A phenylalanine carried on a strand, next to a helical face rich in lysine and arginine, is the most distinctive residue of this site on the bacterial UPF0102 protein DRQ17_01990. The ligand considered here is a 65-residue minibinder. All structures and binding outcomes below come from computation, and none from experiment.

Target sequence: MVHAPYTGGHSDLSPKYRDIGEKTAVDFLLKKGYKILEKNFRFGKLEVDIIALKNDTIVFVEVKRREKSDFGSPEEFVDARKQRRVMKVAKFYMSRNGLFDTHHVRFDVISITGEEILHIEGAYREH

Starting binder sequence: ESKLERVKRVLYEYGMSDELVEAFEFVFENNSDGDLIFDIVLDILEVFDVDDEELIEEVIRILEQ

Structure prediction before any mutation:
Amino acid sequence: MVHAPYTGGHSDLSPKYRDIGEKTAVDFLLKKGYKILEKNFRFGKLEVDIIALKNDTIVFVEVKRREKSDFGSPEEFVDARKQRRVMKVAKFYMSRNGLFDTHHVRFDVISITGEEILHIEGAYREH
Amino acid sequence: ESKLERVKRVLYEYGMSDELVEAFEFVFENNSDGDLIFDIVLDILEVFDVDDEELIEEVIRILEQ
């Protein structure tokens, strides 16, 4: 049990660390004209970092923080199992909210390396 | 008894969480296409890391009736 002013005995993991990366990504998306629908959307054993809207597209965003020495390309760091699971959660989300007939789905990665932000639109897709 | 009620009973018998059962309810309530319901509820089982083969087979059996 962690004892701190924050009382971190619940699902509060390292919120300050995660908040910094996610806040950066949220601010970036807002400046690009996205609307933020969900942050840290939990479903089963999966958490989707950001669900956003631009025009008629619902965008499921994974935020990655990386050191420069860690690389392959940013989209390669969302492993295939997680990609499949995020796509399944997207199907559920679209169904629950009645969005299939009116919206498209896109899967993005935002990679943050130091102060650089790389936004990969359509980083992976359902085949 | 509806397919949803039969599936819910099986889910509870195997100790599935209220969250999982509520997800099944949402899918049934918001879709009338049986094939789409089938696909999404199996996806829910996978996302929840349900690996009990007997449970999965029983759910499939109910959905295919």

The strand residue is the target's F43, followed by G44 and K45 in a loop. The helical face presents R81, R85, K88, V89, K91, F92, S95 and R96. The binder meets them mainly with its second and third helices. Each candidate carries one substitution in the binder and is compared with the current lead, initially the starting design.

## Position 46: glutamate to alanine

E46->A reduces predicted binding. In the current lead, this third-helix glutamate lies against the target's K88 and forms salt bridges with R84 and K88. Alanine has neither the charge nor the reach for those interactions, which probably accounts for the loss, although the candidate cannot be placed on the target reliably.

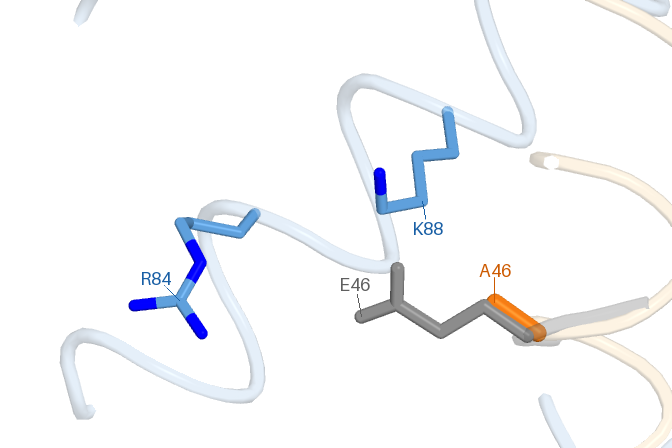
E46->A beside target R84 and K88, with the old side chain in gray, the new one in orange and target residues in blue. These views use one predicted model apiece and draw its polar contacts as dashes; the text goes by what most predictions agree on, which may be fewer bonds.

## Position 19: glutamate to aspartate

With E19->D, predicted binding is essentially unchanged. The second-helix glutamate only grazes the target's R42, F43 and G44, and the shorter aspartate keeps no consistent contact. Binder N30 gains a hydrogen bond to the backbone of target R96 without evident benefit. Position 19 appears peripheral, and the starting design remains the current lead.

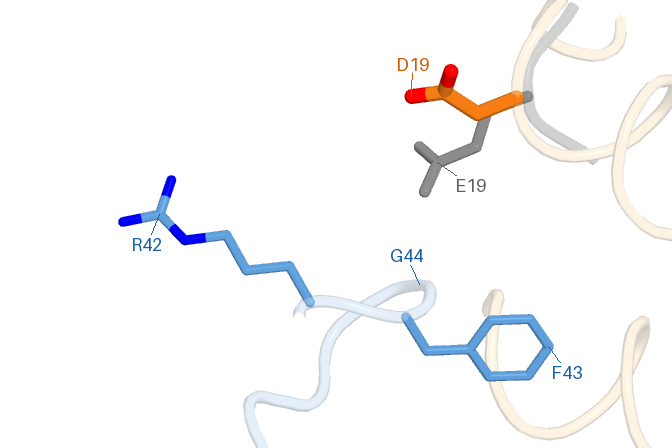
E19->D near target R42, F43 and G44.

## Position 43: aspartate to tyrosine

D43->Y gives a far poorer predicted binder. The binder's D43, in the third helix, rests against target K88 and pairs its charge with K88 and K91. Tyrosine removes that charge and introduces a bulky ring. Either change could be responsible, and no dependable binding mode emerges to distinguish them.

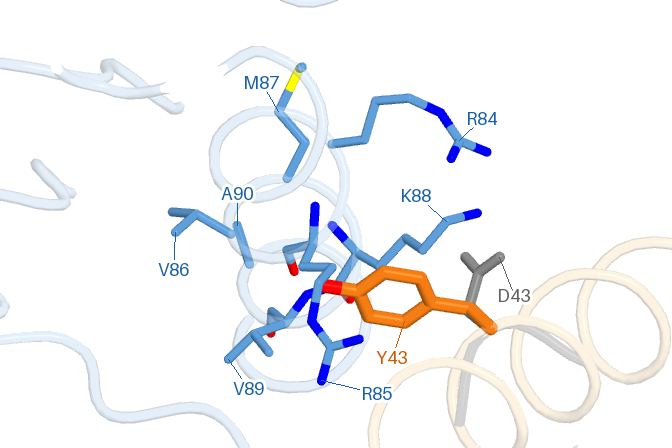
D43->Y laid onto the earlier design's pose, with target residues R84 through A90.

## Position 23: alanine to isoleucine

The modelled interaction gets weaker with A23->I. The alanine, in the second helix, sits against both F43 and F92 of the target. A larger hydrophobic group might seem to suit these rings, but the candidate's placement becomes uncertain. The likely explanation is that the space is too tight for a branched side chain.

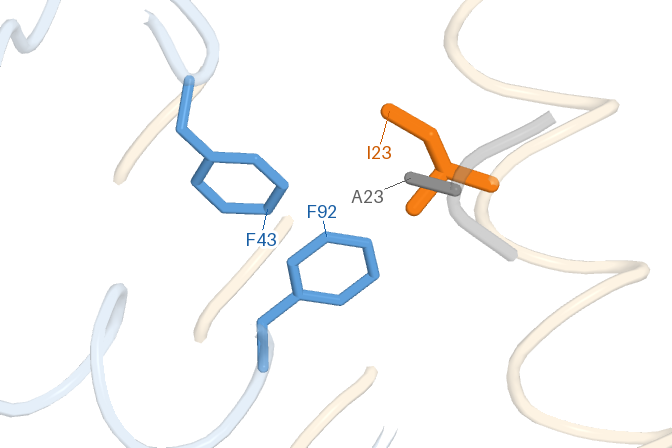
A23->I beside target F43 and F92.

## Position 47: valine to glutamate

V47->E leaves predicted binding about level. The third-helix valine contacts target F43, K88 and V89, and makes hydrogen bonds involving backbone atoms with K45 and R85. Glutamate keeps F43, K88 and the K45 bond, gives up V89 and R85, and adds contact with L46 and a salt bridge to K88.

Among other shifts, binder D43 loses its own bridge to K88 and E46 its bridge to R84, while N30 and N31 bond to the target backbone at R96 and S95. Gains and losses seem to cancel, and the substitution is not retained.

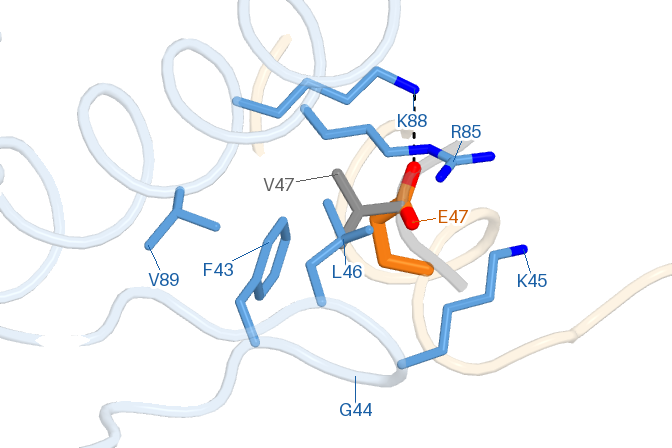
V47->E among target F43, K45, L46, R85, K88 and V89.

## Position 48: phenylalanine to isoleucine

Predicted binding is greatly reduced by F48->I. Near the end of the third helix, the phenylalanine lies against the target's F43 and G44. The isoleucine candidate has no trustworthy pose, which suggests that hydrophobicity is insufficient here. A flat ring can approach a glycine backbone and an aromatic neighbour in a way that a branched aliphatic group may not.

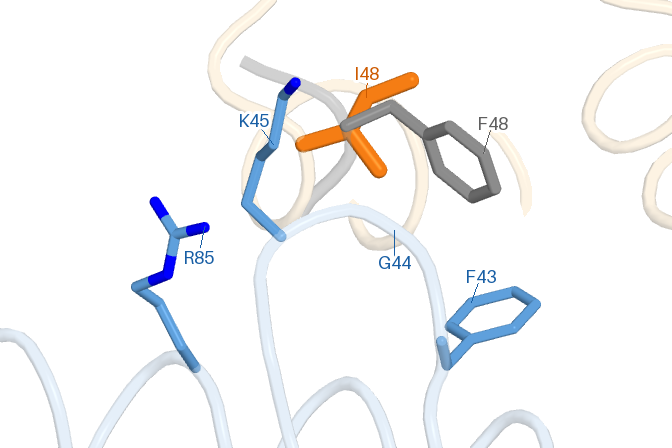
F48->I laid onto the earlier design's pose, with target F43, G44, K45 and R85.

## Position 49: aspartate to glutamate

D49->E makes little difference to the modelled interaction. The aspartate, in the loop after the third helix, touches target K45 and forms salt bridges with R81 and R85. Glutamate preserves the K45 contact and the R85 bridge, so the pairing with R81 appears dispensable. The current lead keeps its aspartate.

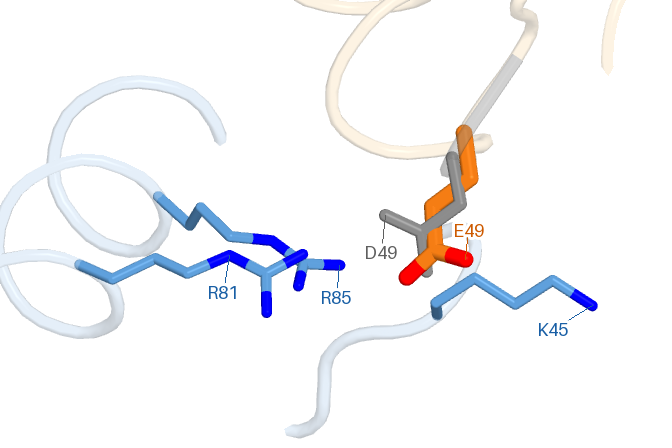
D49->E with target K45, R81 and R85.

## Position 47: valine to alanine

V47->A is a better predicted binder and becomes the current lead. Alanine retains the contact with target F43 and the backbone-to-backbone hydrogen bond with K45, and touches L46, but relinquishes R85, K88 and V89. Elsewhere, binder N30 and N31 bond to the backbone of R96 and S95, and N30 also rests against R96. Binder A23 leaves F43, while E46 and D49 lose their bridges to R84 and R85, respectively.

The contacts do not clearly explain the gain, since the same new hydrogen bonds accompany V47->E without improvement. Removing valine's branch next to the backbone may help, as alanine favors a helix more strongly.

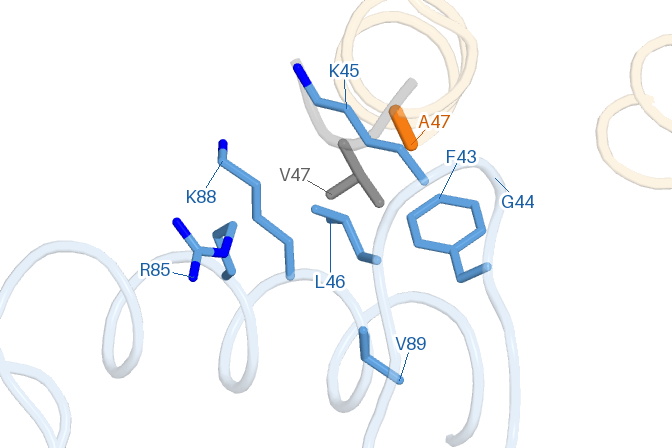
V47->A among target F43, K45, L46, R85, K88 and V89.

## Position 48: phenylalanine to histidine

F48->H weakens the modelled interaction. Histidine still covers target G44 but loses phenylalanine's contact with F43, and binder N31 exchanges a hydrogen bond to S95 for simple contact. Together with the isoleucine result, this implies that the position needs a ring that is both large and nonpolar. Histidine supplies only the flat shape.

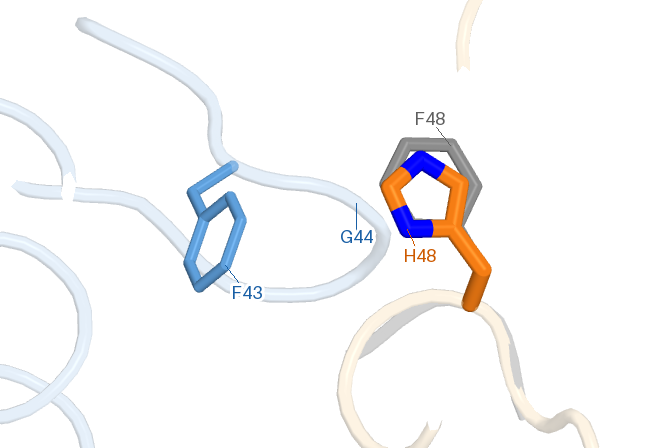
F48->H beside target F43 and G44.

## Position 43: aspartate to glutamate

D43->E sharply reduces predicted binding. The candidate keeps the negative charge with which aspartate engages target K88 and K91, yet it adopts no reliable position on the target. Charge alone therefore seems inadequate. Both tyrosine and glutamate are longer than aspartate, so the simplest inference is that this spot requires a short side chain.

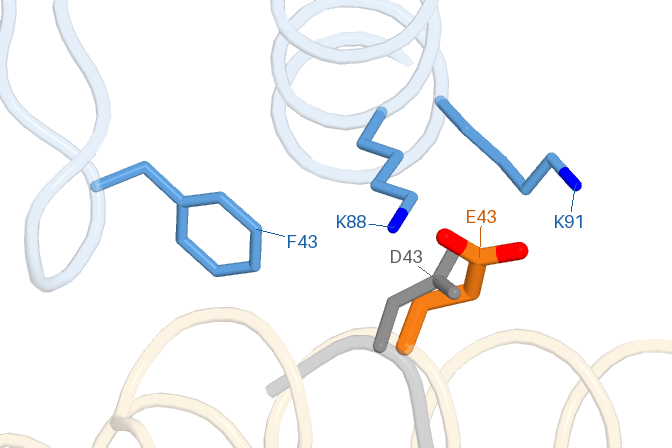
D43->E with target F43, K88 and K91.

## Position 47: alanine to leucine

Predicted binding is improved by A47->L, and this candidate takes over as the current lead. Leucine keeps alanine's contact with target F43 and its backbone bond to K45, leaves L46, and reaches R85, K88 and V89. Binder A23 returns to F43, and the E46 and D49 bridges to R84 and R85 re-form. The added interactions of N30 and N31 around S95 and R96 disappear.

Leucine plausibly combines the advantages of its predecessors. Like alanine, it suits a helix and has no branch next to the backbone. Like valine, it fills the space bounded by F43, V89 and the hydrocarbon stems of the basic residues.

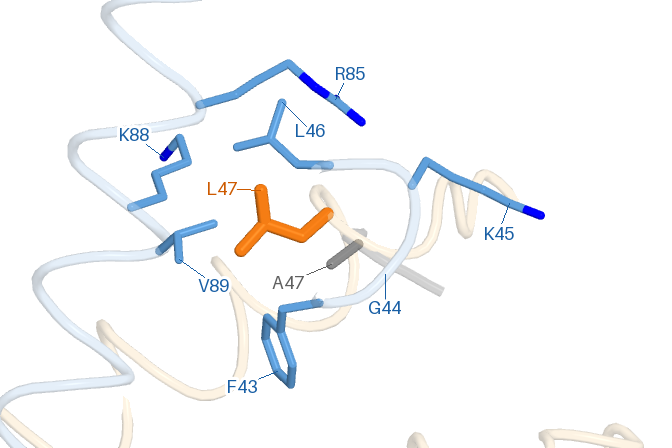
A47->L among target F43, K45, L46, R85, K88 and V89.

## Position 47: leucine to aspartate

The modelled interaction gets much weaker with L47->D. Leucine's fit against target F43, R85, K88 and V89 gives way to a complex too uncertain to interpret. Because glutamate is tolerated in place of valine, negative charge is unlikely to be the whole cause. Glutamate can extend to the charged tip of K88, whereas aspartate probably holds its carboxylate against nonpolar surface, and it also suits a helix less well.

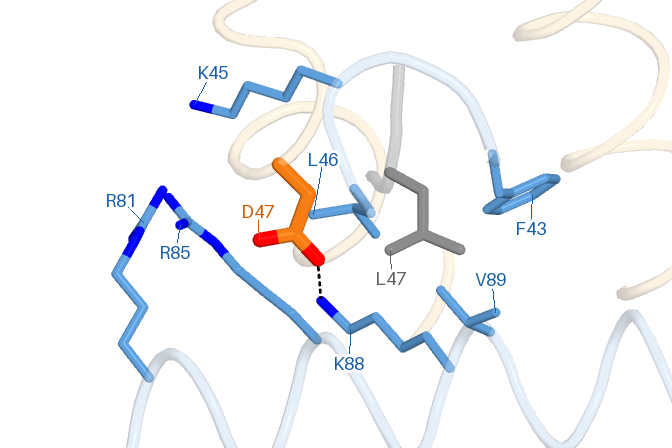
L47->D with target F43, K45, R81, R85, K88 and V89.

## Position 49: aspartate to alanine

D49->A yields a poorer predicted binder. Alanine still touches the target's K45, but the salt bridge that aspartate makes with R85 is gone. Since glutamate preserves both that bridge and predicted binding, this loop position appears to need an acidic group, with some freedom in its length.

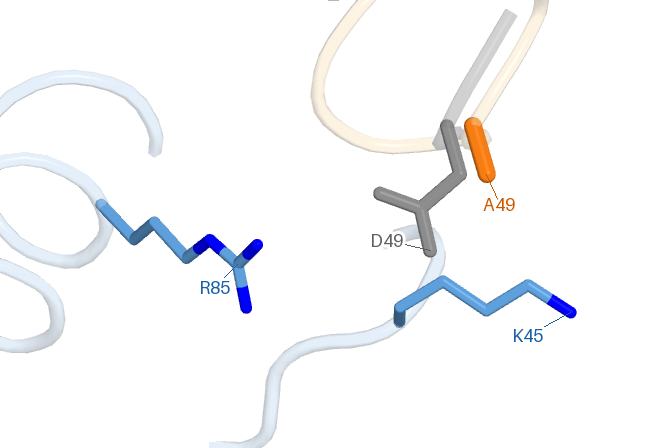
D49->A beside target K45 and R85.

## Position 26: phenylalanine to isoleucine

F26->I strengthens the modelled interaction and is carried forward, with L47, in the current lead. The second-helix phenylalanine contacts only target R96, while isoleucine reaches F92 as well. Binder L47 also gains a backbone hydrogen bond with R85, and E46 loses its bridge to R84. The more compact side chain probably helps by extending the hydrophobic cover over F92.

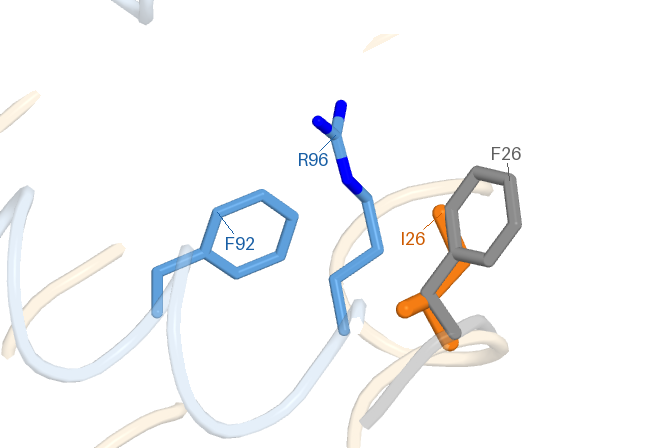
F26->I beside target F92 and R96.

## Position 39: aspartate to serine

Predicted binding holds roughly steady with D39->S. The third-helix aspartate makes only marginal contact with target K91, and serine forms a hydrogen bond to it. A bond to a flexible lysine at the rim of an interface competes with water, which may be why it adds so little. The substitution is not adopted.

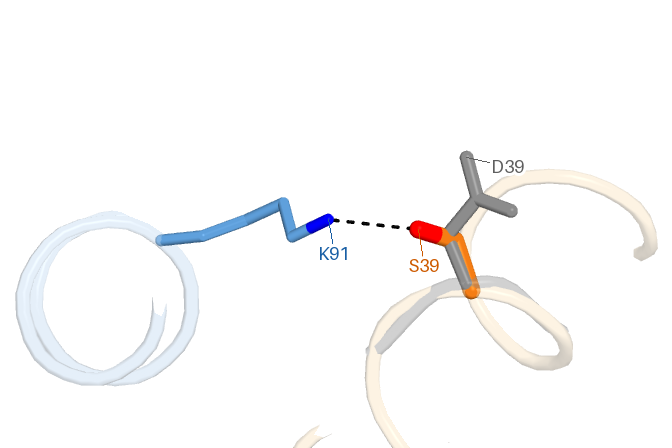
D39->S beside target K91.

## Position 44: isoleucine to threonine

I44->T lowers predicted binding. The third-helix isoleucine spans target F43 and F92, whereas the smaller, more polar threonine reaches only F43. Binder A23 also loses contact with F92, and L47 loses its hydrogen bond with R85. Poorer burial of F92 is the likely cause.

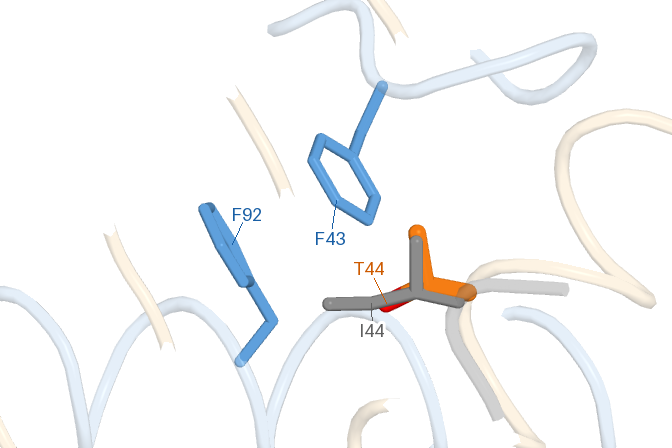
I44->T with target F43 and F92.

## Position 23: alanine to serine

A23->S is about as good a predicted binder as the current lead, which stays in place. Serine preserves alanine's contacts with target F43 and F92, although binder L47 loses its hydrogen bond with R85. Set beside the isoleucine result, this suggests that small size matters more here than strict hydrophobicity.

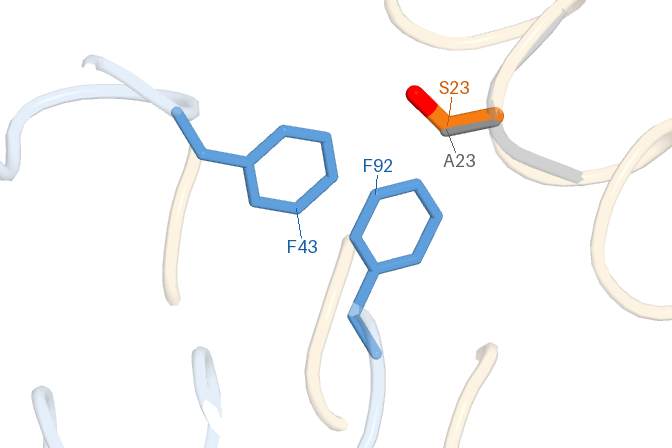
A23->S beside target F43 and F92.

## What the target asks of a binder

The best design carries F26->I and V47->L, the latter reached by way of alanine. It is a far better predicted binder than the starting design, and its interface is modelled with confidence.

Final binder sequence: ESKLERVKRVLYEYGMSDELVEAFEIVFENNSDGDLIFDIVLDILELFDVDDEELIEEVIRILEQ

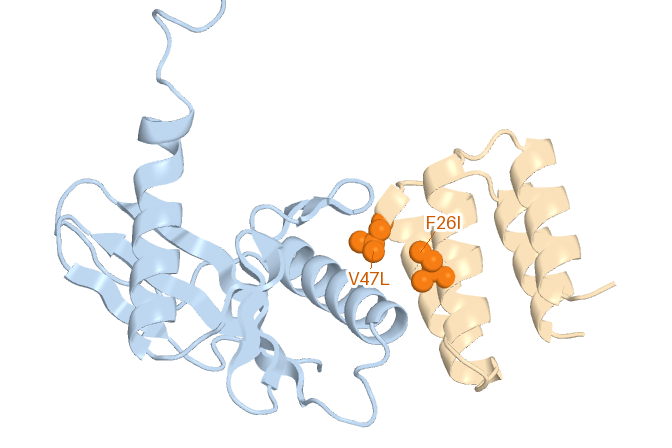
The final complex, with the target in pale blue, the binder in pale orange and the side chains that differ from the start as orange spheres.

The predictions favor a closely fitted hydrophobic cover over the target's F43 and F92. On the binder, this means a small residue at 23, isoleucine at 26 and 44, phenylalanine at 48, and leucine at 47, where the backbone also bonds to target K45. Binder V27 and I40 add contact with F92, L36 meets F100 and N31 bonds to S95, although none of these is tested by substitution.

Around that core, the predictions favor acidic binder residues facing the target's basic ones: aspartate specifically at 43 for K88 and K91, glutamate at 46 for K88, and either acid at 49 for R85. Positions 19 and 39 tolerate the modest changes tried. The choices to avoid, by these models, are bulk at 23, a longer side chain at 43, a smaller polar residue at 44, aspartate at 47, replacement of the phenyl ring at 48, and loss of the charge at 46 or 49.